# Redesigning a nanobody against a Helicobacter saguini DUF448 protein

The surface this nanobody covered combined the target's C-terminal helix with neighbouring strands and loops, offering hydrophobic side chains, exposed backbone and charged groups. The target was a DUF448 domain-containing protein from Helicobacter saguini, possibly just one domain of it.

Target: MRTCIACRKKELQKSLIRLKIEKKIRLYNGFGRSFYLCKECLNSDNSLKSLKKIAKSNDVSEQLKEIREICQQL

Starting nanobody: QVQLQESGGGSVQAGGSLRLSCVASGSDNVIVDADWYRQAPGKQRELVAGITFRGTTHYGDFVKGRFTISRDNAKNTVYLQMDSLKPEDTAVYYCAAEVLTGTYTGHSYWGHGTQVTVSS

Numbering runs sequentially along each chain and follows no antibody scheme. All structures were predicted, and every outcome came from comparing modelled interfaces, with nothing measured.

At the start, the binder's CDR1 and CDR2 lay against the helix, while CDR3 reached across to the strands and loops. Each step made swaps in the incumbent, the best design so far, and was compared with it.

## Step 1: E98Q and Y104W

With E98Q and Y104W in CDR3, computed binding went down. Neutral Gln98 gave up the salt bridge to target Arg26 and hydrogen-bonded to the backbone of target Tyr28. Trp104 kept tyrosine's packing on target Ile17, Lys39, Cys71 and Leu74, but lost the backbone hydrogen bond with Arg18. Binder Gly106 also lost its backbone bonds, suggesting a loosened loop, though neither swap could be blamed alone.

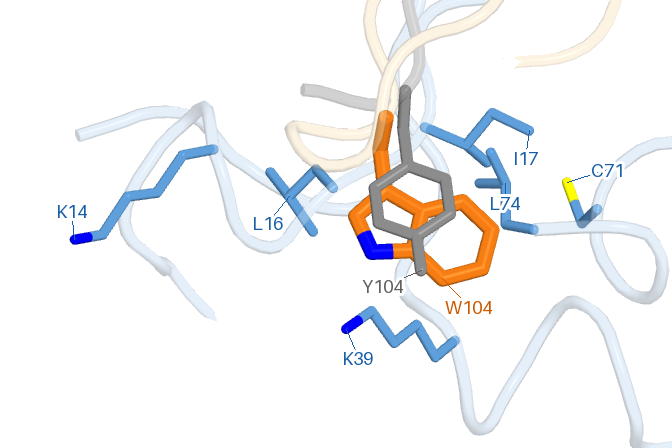
Y104W near target Ile17, Lys39, Cys71 and Leu74, with the old side chain gray, the new one orange and target residues blue. Throughout, dashed lines are the polar contacts of just the one model drawn; the discussion ignores those that don't recur across predictions.

## Step 2: T101V and Y104W

Pairing T101V with Y104W scored far below the starting design. Binder Thr101 had only grazed target Leu74, and valine traded its hydroxyl for a methyl. The model could not place this variant reliably, so there were no new contacts to explain the drop.

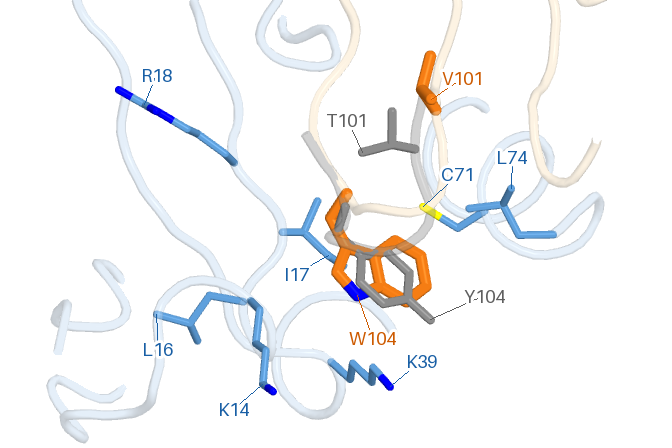
Y104W and T101V with target Ile17, Arg18, Lys39, Cys71 and Leu74.

## Step 3: Y104W and T105Q

Predicted affinity was higher with Y104W and T105Q, and this pair became the incumbent. Here Trp104 preserved both the packing and the backbone bond with target Arg18. Binder Thr105 had simply rested on Arg18, whereas the longer Gln105 also hydrogen-bonded to it and reached target Tyr28. Those additions plausibly outweighed a lost backbone bond between binder Gly106 and target Gly30.

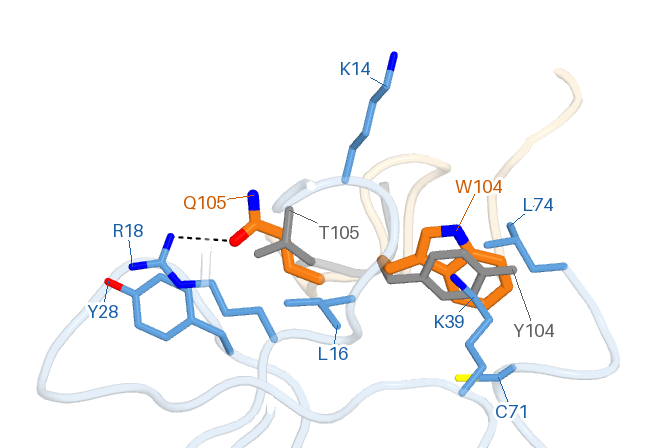
Y104W and T105Q with target Arg18, Tyr28, Lys39, Cys71 and Leu74.

## Step 4: G106Q

The lone CDR3 swap G106Q ranked far worse. Glycine had made a backbone hydrogen bond with target Tyr28, which disappeared as glutamine settled against target Leu27. A polar amide beside a hydrophobic residue was probably a poor return for that bond, even though binder Trp104 gained contact with target Leu16.

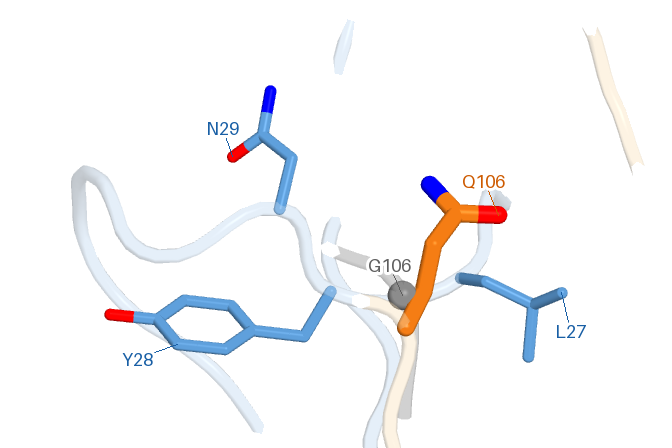
G106Q beside target Leu27, Tyr28 and Asn29.

## Step 5: D33N, R54G, L100S and T101S

Computed binding fell sharply with D33N, R54G, L100S and T101S, and no dependable pose emerged. Binder Asp33 and Thr101 had been marginal contacts. However, Arg54 in CDR2 had formed salt bridges with target Glu62 and Glu69, and Leu100 in CDR3 had nestled against target Leu27, Ile70, Cys71 and Leu74. Removing both a charged and a hydrophobic anchor was the likely cost.

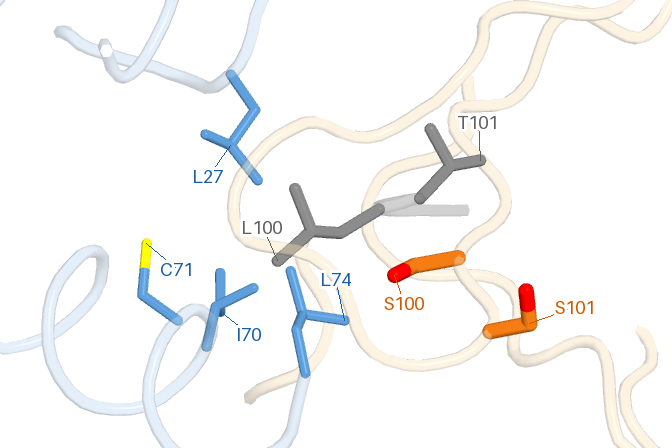
L100S and T101S with target Leu27, Ile70, Cys71 and Leu74.

## Step 6: F53Y and T101N

The variant with F53Y and T101N was far inferior by the score. Phe53 in CDR2 had lain along the target helix at Glu69, Ile70 and Gln73, while binder Thr101 hardly reached the target. Tyrosine's hydroxyl may have been awkward there, but the binder's placement was too uncertain to tell.

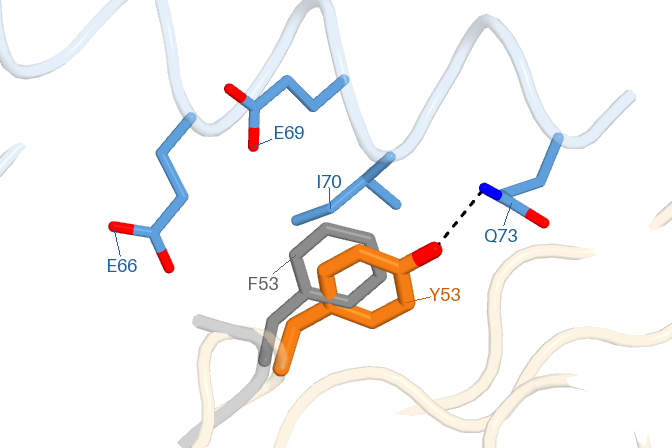
F53Y by target Glu66, Glu69, Ile70 and Gln73.

## Step 7: L100Y and T103I

L100Y with T103I scored far below the incumbent, again without a trustworthy pose. Binder Thr103 had only brushed target Leu16. The likelier problem was replacing Leu100, since a bulky, rigid tyrosine might not fit where leucine had sat between target Leu27 and the helix.

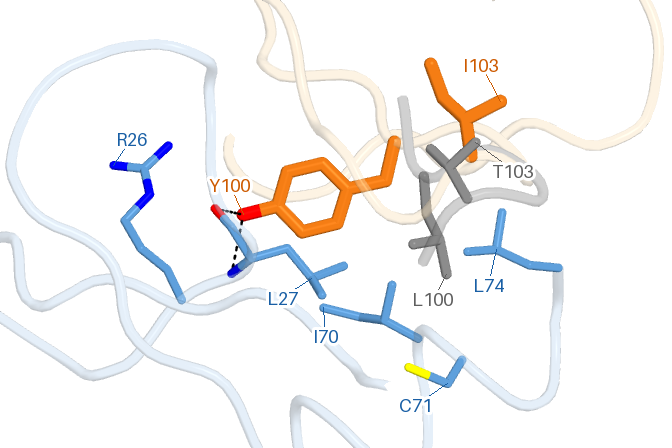
L100Y and T103I with target Leu27, Ile70, Cys71 and Leu74.

## Step 8: N29V, F53Y, E98D and G106W

Together, N29V, F53Y, E98D and G106W gave much lower predicted affinity. Binder Asn29 and Glu98 had made little contact in this incumbent, but Phe53 had packed on the helix and Gly106 had bonded to the backbone of target Tyr28. The model found no convincing arrangement, leaving the cause unresolved.

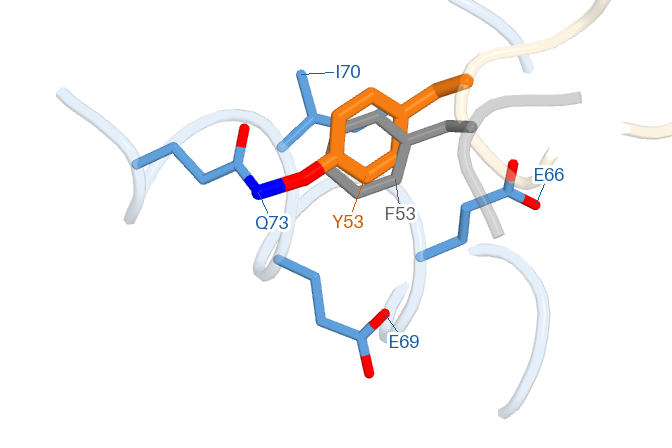
F53Y alongside target Glu66, Glu69, Ile70 and Gln73.

## Step 9: R54S and W104Y

Combining R54S with the reversion W104Y ranked far worse. Tyr104 retained the main packing and the backbone bond with target Arg18, and even added a hydrogen bond to target Lys39. Short, uncharged Ser54 lost the salt bridges to target Glu62 and Glu69 and scarcely reached Glu66. That pointed to the missing arginine, although the swaps were not tested separately.

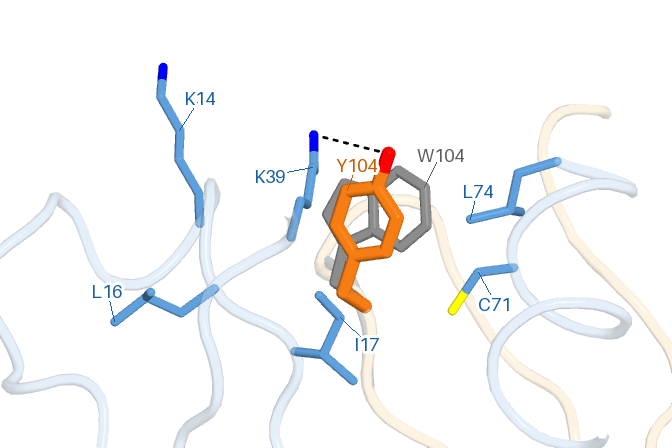
W104Y among target Ile17, Lys39, Cys71 and Leu74.

## Step 10: D28R, H58Y, G102E and Q105W

Computed binding went up with D28R, H58Y, G102E and Q105W, and all four were carried forward. In CDR1, Asp28 had barely met target Leu74, whereas Arg28 packed on it and hydrogen-bonded to its backbone. Trp105 surrendered glutamine's hydrogen bond but spread its broad ring over target Arg18, Tyr28, Asn29 and Gly30. Binder Tyr58 made no consistent contact and Glu102 stayed peripheral, so the arginine and tryptophan were the likeliest contributors.

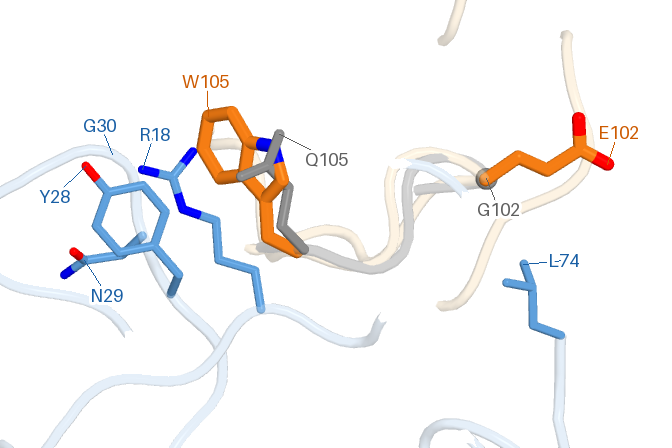
Q105W and G102E with target Arg18, Tyr28, Asn29, Gly30 and Leu74.

## Step 11: G106L

On its own, G106L was superior by the score and joined the incumbent. Leucine kept the backbone bond with target Tyr28 and added packing on target Leu27, although binder Glu98 lost its salt bridge to target Arg26. Compared with glutamine in step 4, leucine apparently offered a better hydrophobic match without disturbing the backbone. The neighbouring binder residue 105 had also changed in between.

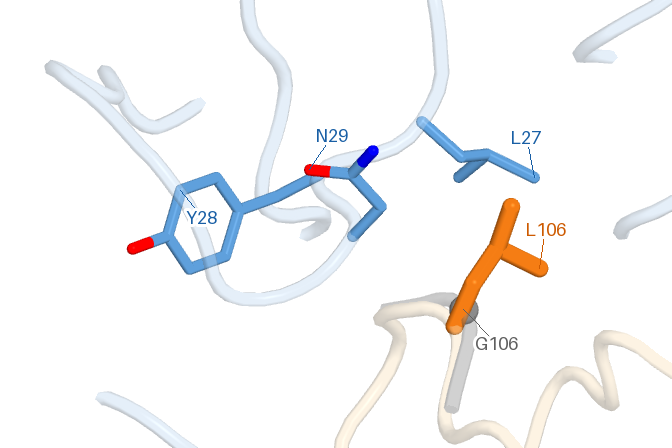
G106L beside target Leu27, Tyr28 and Asn29.

## Step 12: R28M and W104Q

Predicted affinity was far lower after R28M and W104Q, and the binder adopted a different pose. Met28 lost arginine's hold on target Leu74. Trp104 had packed against target Leu16, Ile17, Lys39, Cys71 and Leu74 and bonded to the Arg18 backbone, but Gln104 merely skimmed Gln73 and Leu74. That hydrophobic patch probably needed a large ring, though either swap could have contributed.

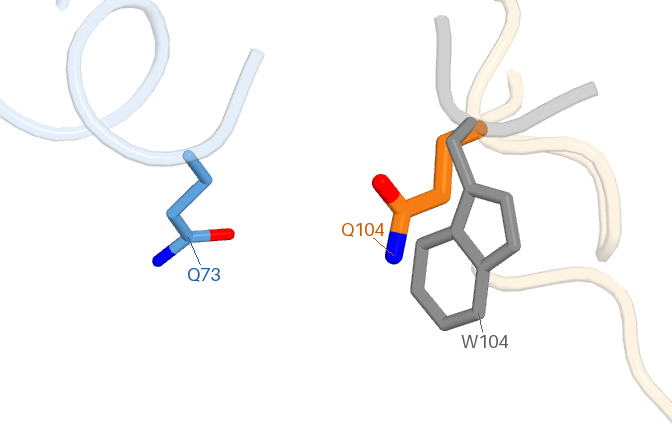
W104Q near target Gln73, with the old binder laid onto the new pose.

## Step 13: V30I and L100K

V30I plus L100K sent computed binding steeply down, with no reliable placement. Val30 in CDR1 had packed on target Gln73 and Leu74, and isoleucine added just one carbon. Lysine was the more suspect change, since it put a charge where binder Leu100 had met target Leu27, Ile70, Cys71 and Leu74.

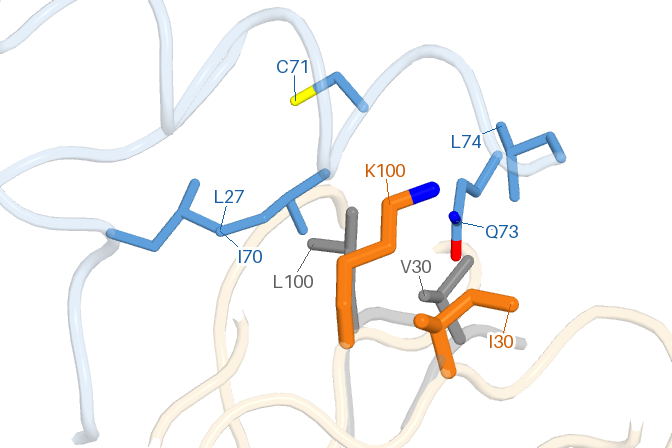
L100K and V30I with target Leu27, Ile70, Cys71, Gln73 and Leu74.

## Step 14: N29T, F53Y, E98I and L100F

The set N29T, F53Y, E98I and L100F scored below the incumbent and docked differently. Binder Ile98 gained packing on target Leu27 and Asn29, while binder Thr29 had no stable contact. Tyr53 held only target Ile70, and Phe100 lay on target Gln73 and Leu74, away from Leu27, Ile70 and Cys71. The new packing seemingly failed to offset the reduced hold on the helix.

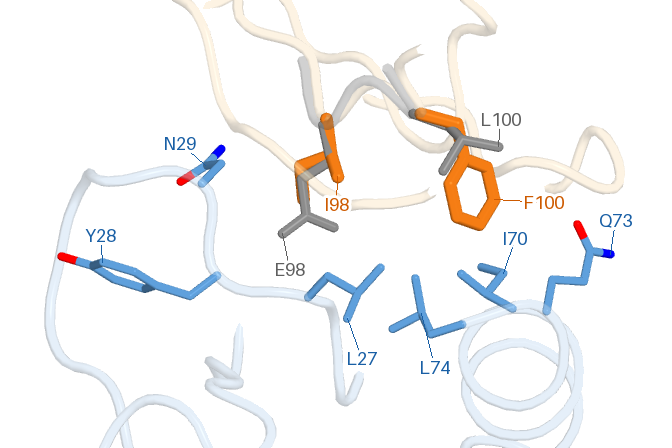
L100F and E98I with target Leu27, Asn29, Ile70, Gln73 and Leu74, the old binder laid onto the new pose.

## Step 15: R28D, W104Y, W105P and L106G

With R28D, W104Y, W105P and L106G, the design ranked far worse. The pose shifted and all four positions lost steady contact, while binder Val30 left target Gln73 and Leu74. Binder Asp35 and Tyr37 found target Arg26 and Lys20, but Asp35 also approached the like-charged target Glu22. Three swaps restored starting residues, so the new proline, which is rigid and lacks a backbone NH, may have disrupted CDR3.

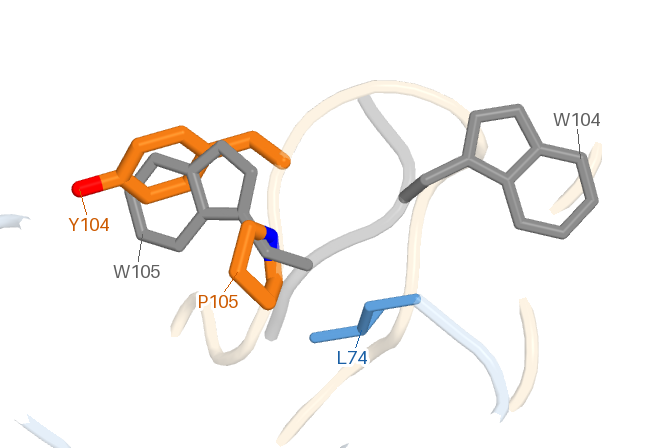
W104Y and W105P with target Leu74, the old binder laid onto the new pose.

## Step 16: F53L and E102Y

F53L and E102Y left predicted affinity much lower. Binder Tyr102, like the glutamate before it, only grazed target Lys14 and Leu74. Leu53 kept target Ile70 but lost Glu69 and Gln73, suggesting that it could not cover the helix as phenylalanine's flat ring had.

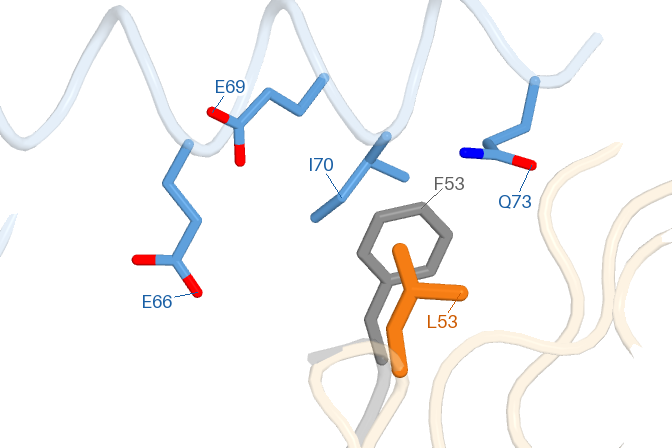
F53L against target Glu66, Glu69, Ile70 and Gln73.

## The best design and what the target wanted

The step 11 design was best overall. It ranked far better than the start, with a confidently predicted interface, and carried D28R, H58Y, G102E, Y104W, T105W and G106L.

Final nanobody: QVQLQESGGGSVQAGGSLRLSCVASGSRNVIVDADWYRQAPGKQRELVAGITFRGTTYYGDFVKGRFTISRDNAKNTVYLQMDSLKPEDTAVYYCAAEVLTETWWLHSYWGHGTQVTVSS

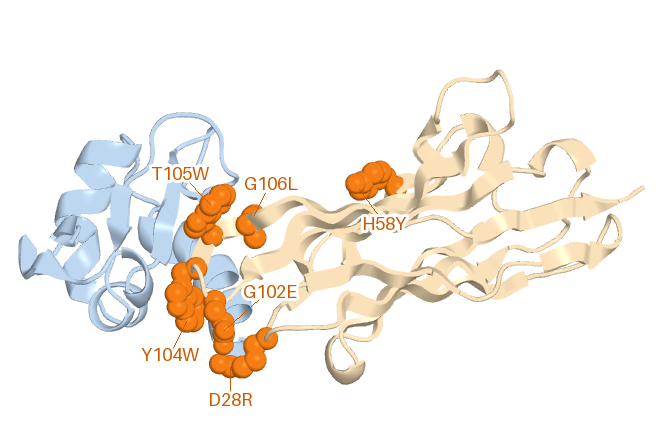
The final complex, with the target pale blue, the binder pale orange and side chains that differ from the start as orange spheres.

The predictions favored a hydrophobic CDR3 with intact backbone bonds to target Arg18 and Tyr28. Binder position 100 did best as leucine between target Leu27 and the helix. Position 104 suited an aromatic ring against target Ile17, Cys71 and Leu74, and position 105 a broad tryptophan over target Arg18 and Tyr28. Position 106 suited leucine against target Leu27.

Along the helix, they favored binder Val30 and Val32 for compact packing, Phe53 over target Ile70, Arg54 opposite target Glu69, and Arg28 at target Leu74.

They argued against glutamine at binder position 106 and, less firmly because those swaps came in groups, against replacing Phe53 or Arg54, putting polar or aromatic residues at 100, losing the ring at 104, or placing proline at 105.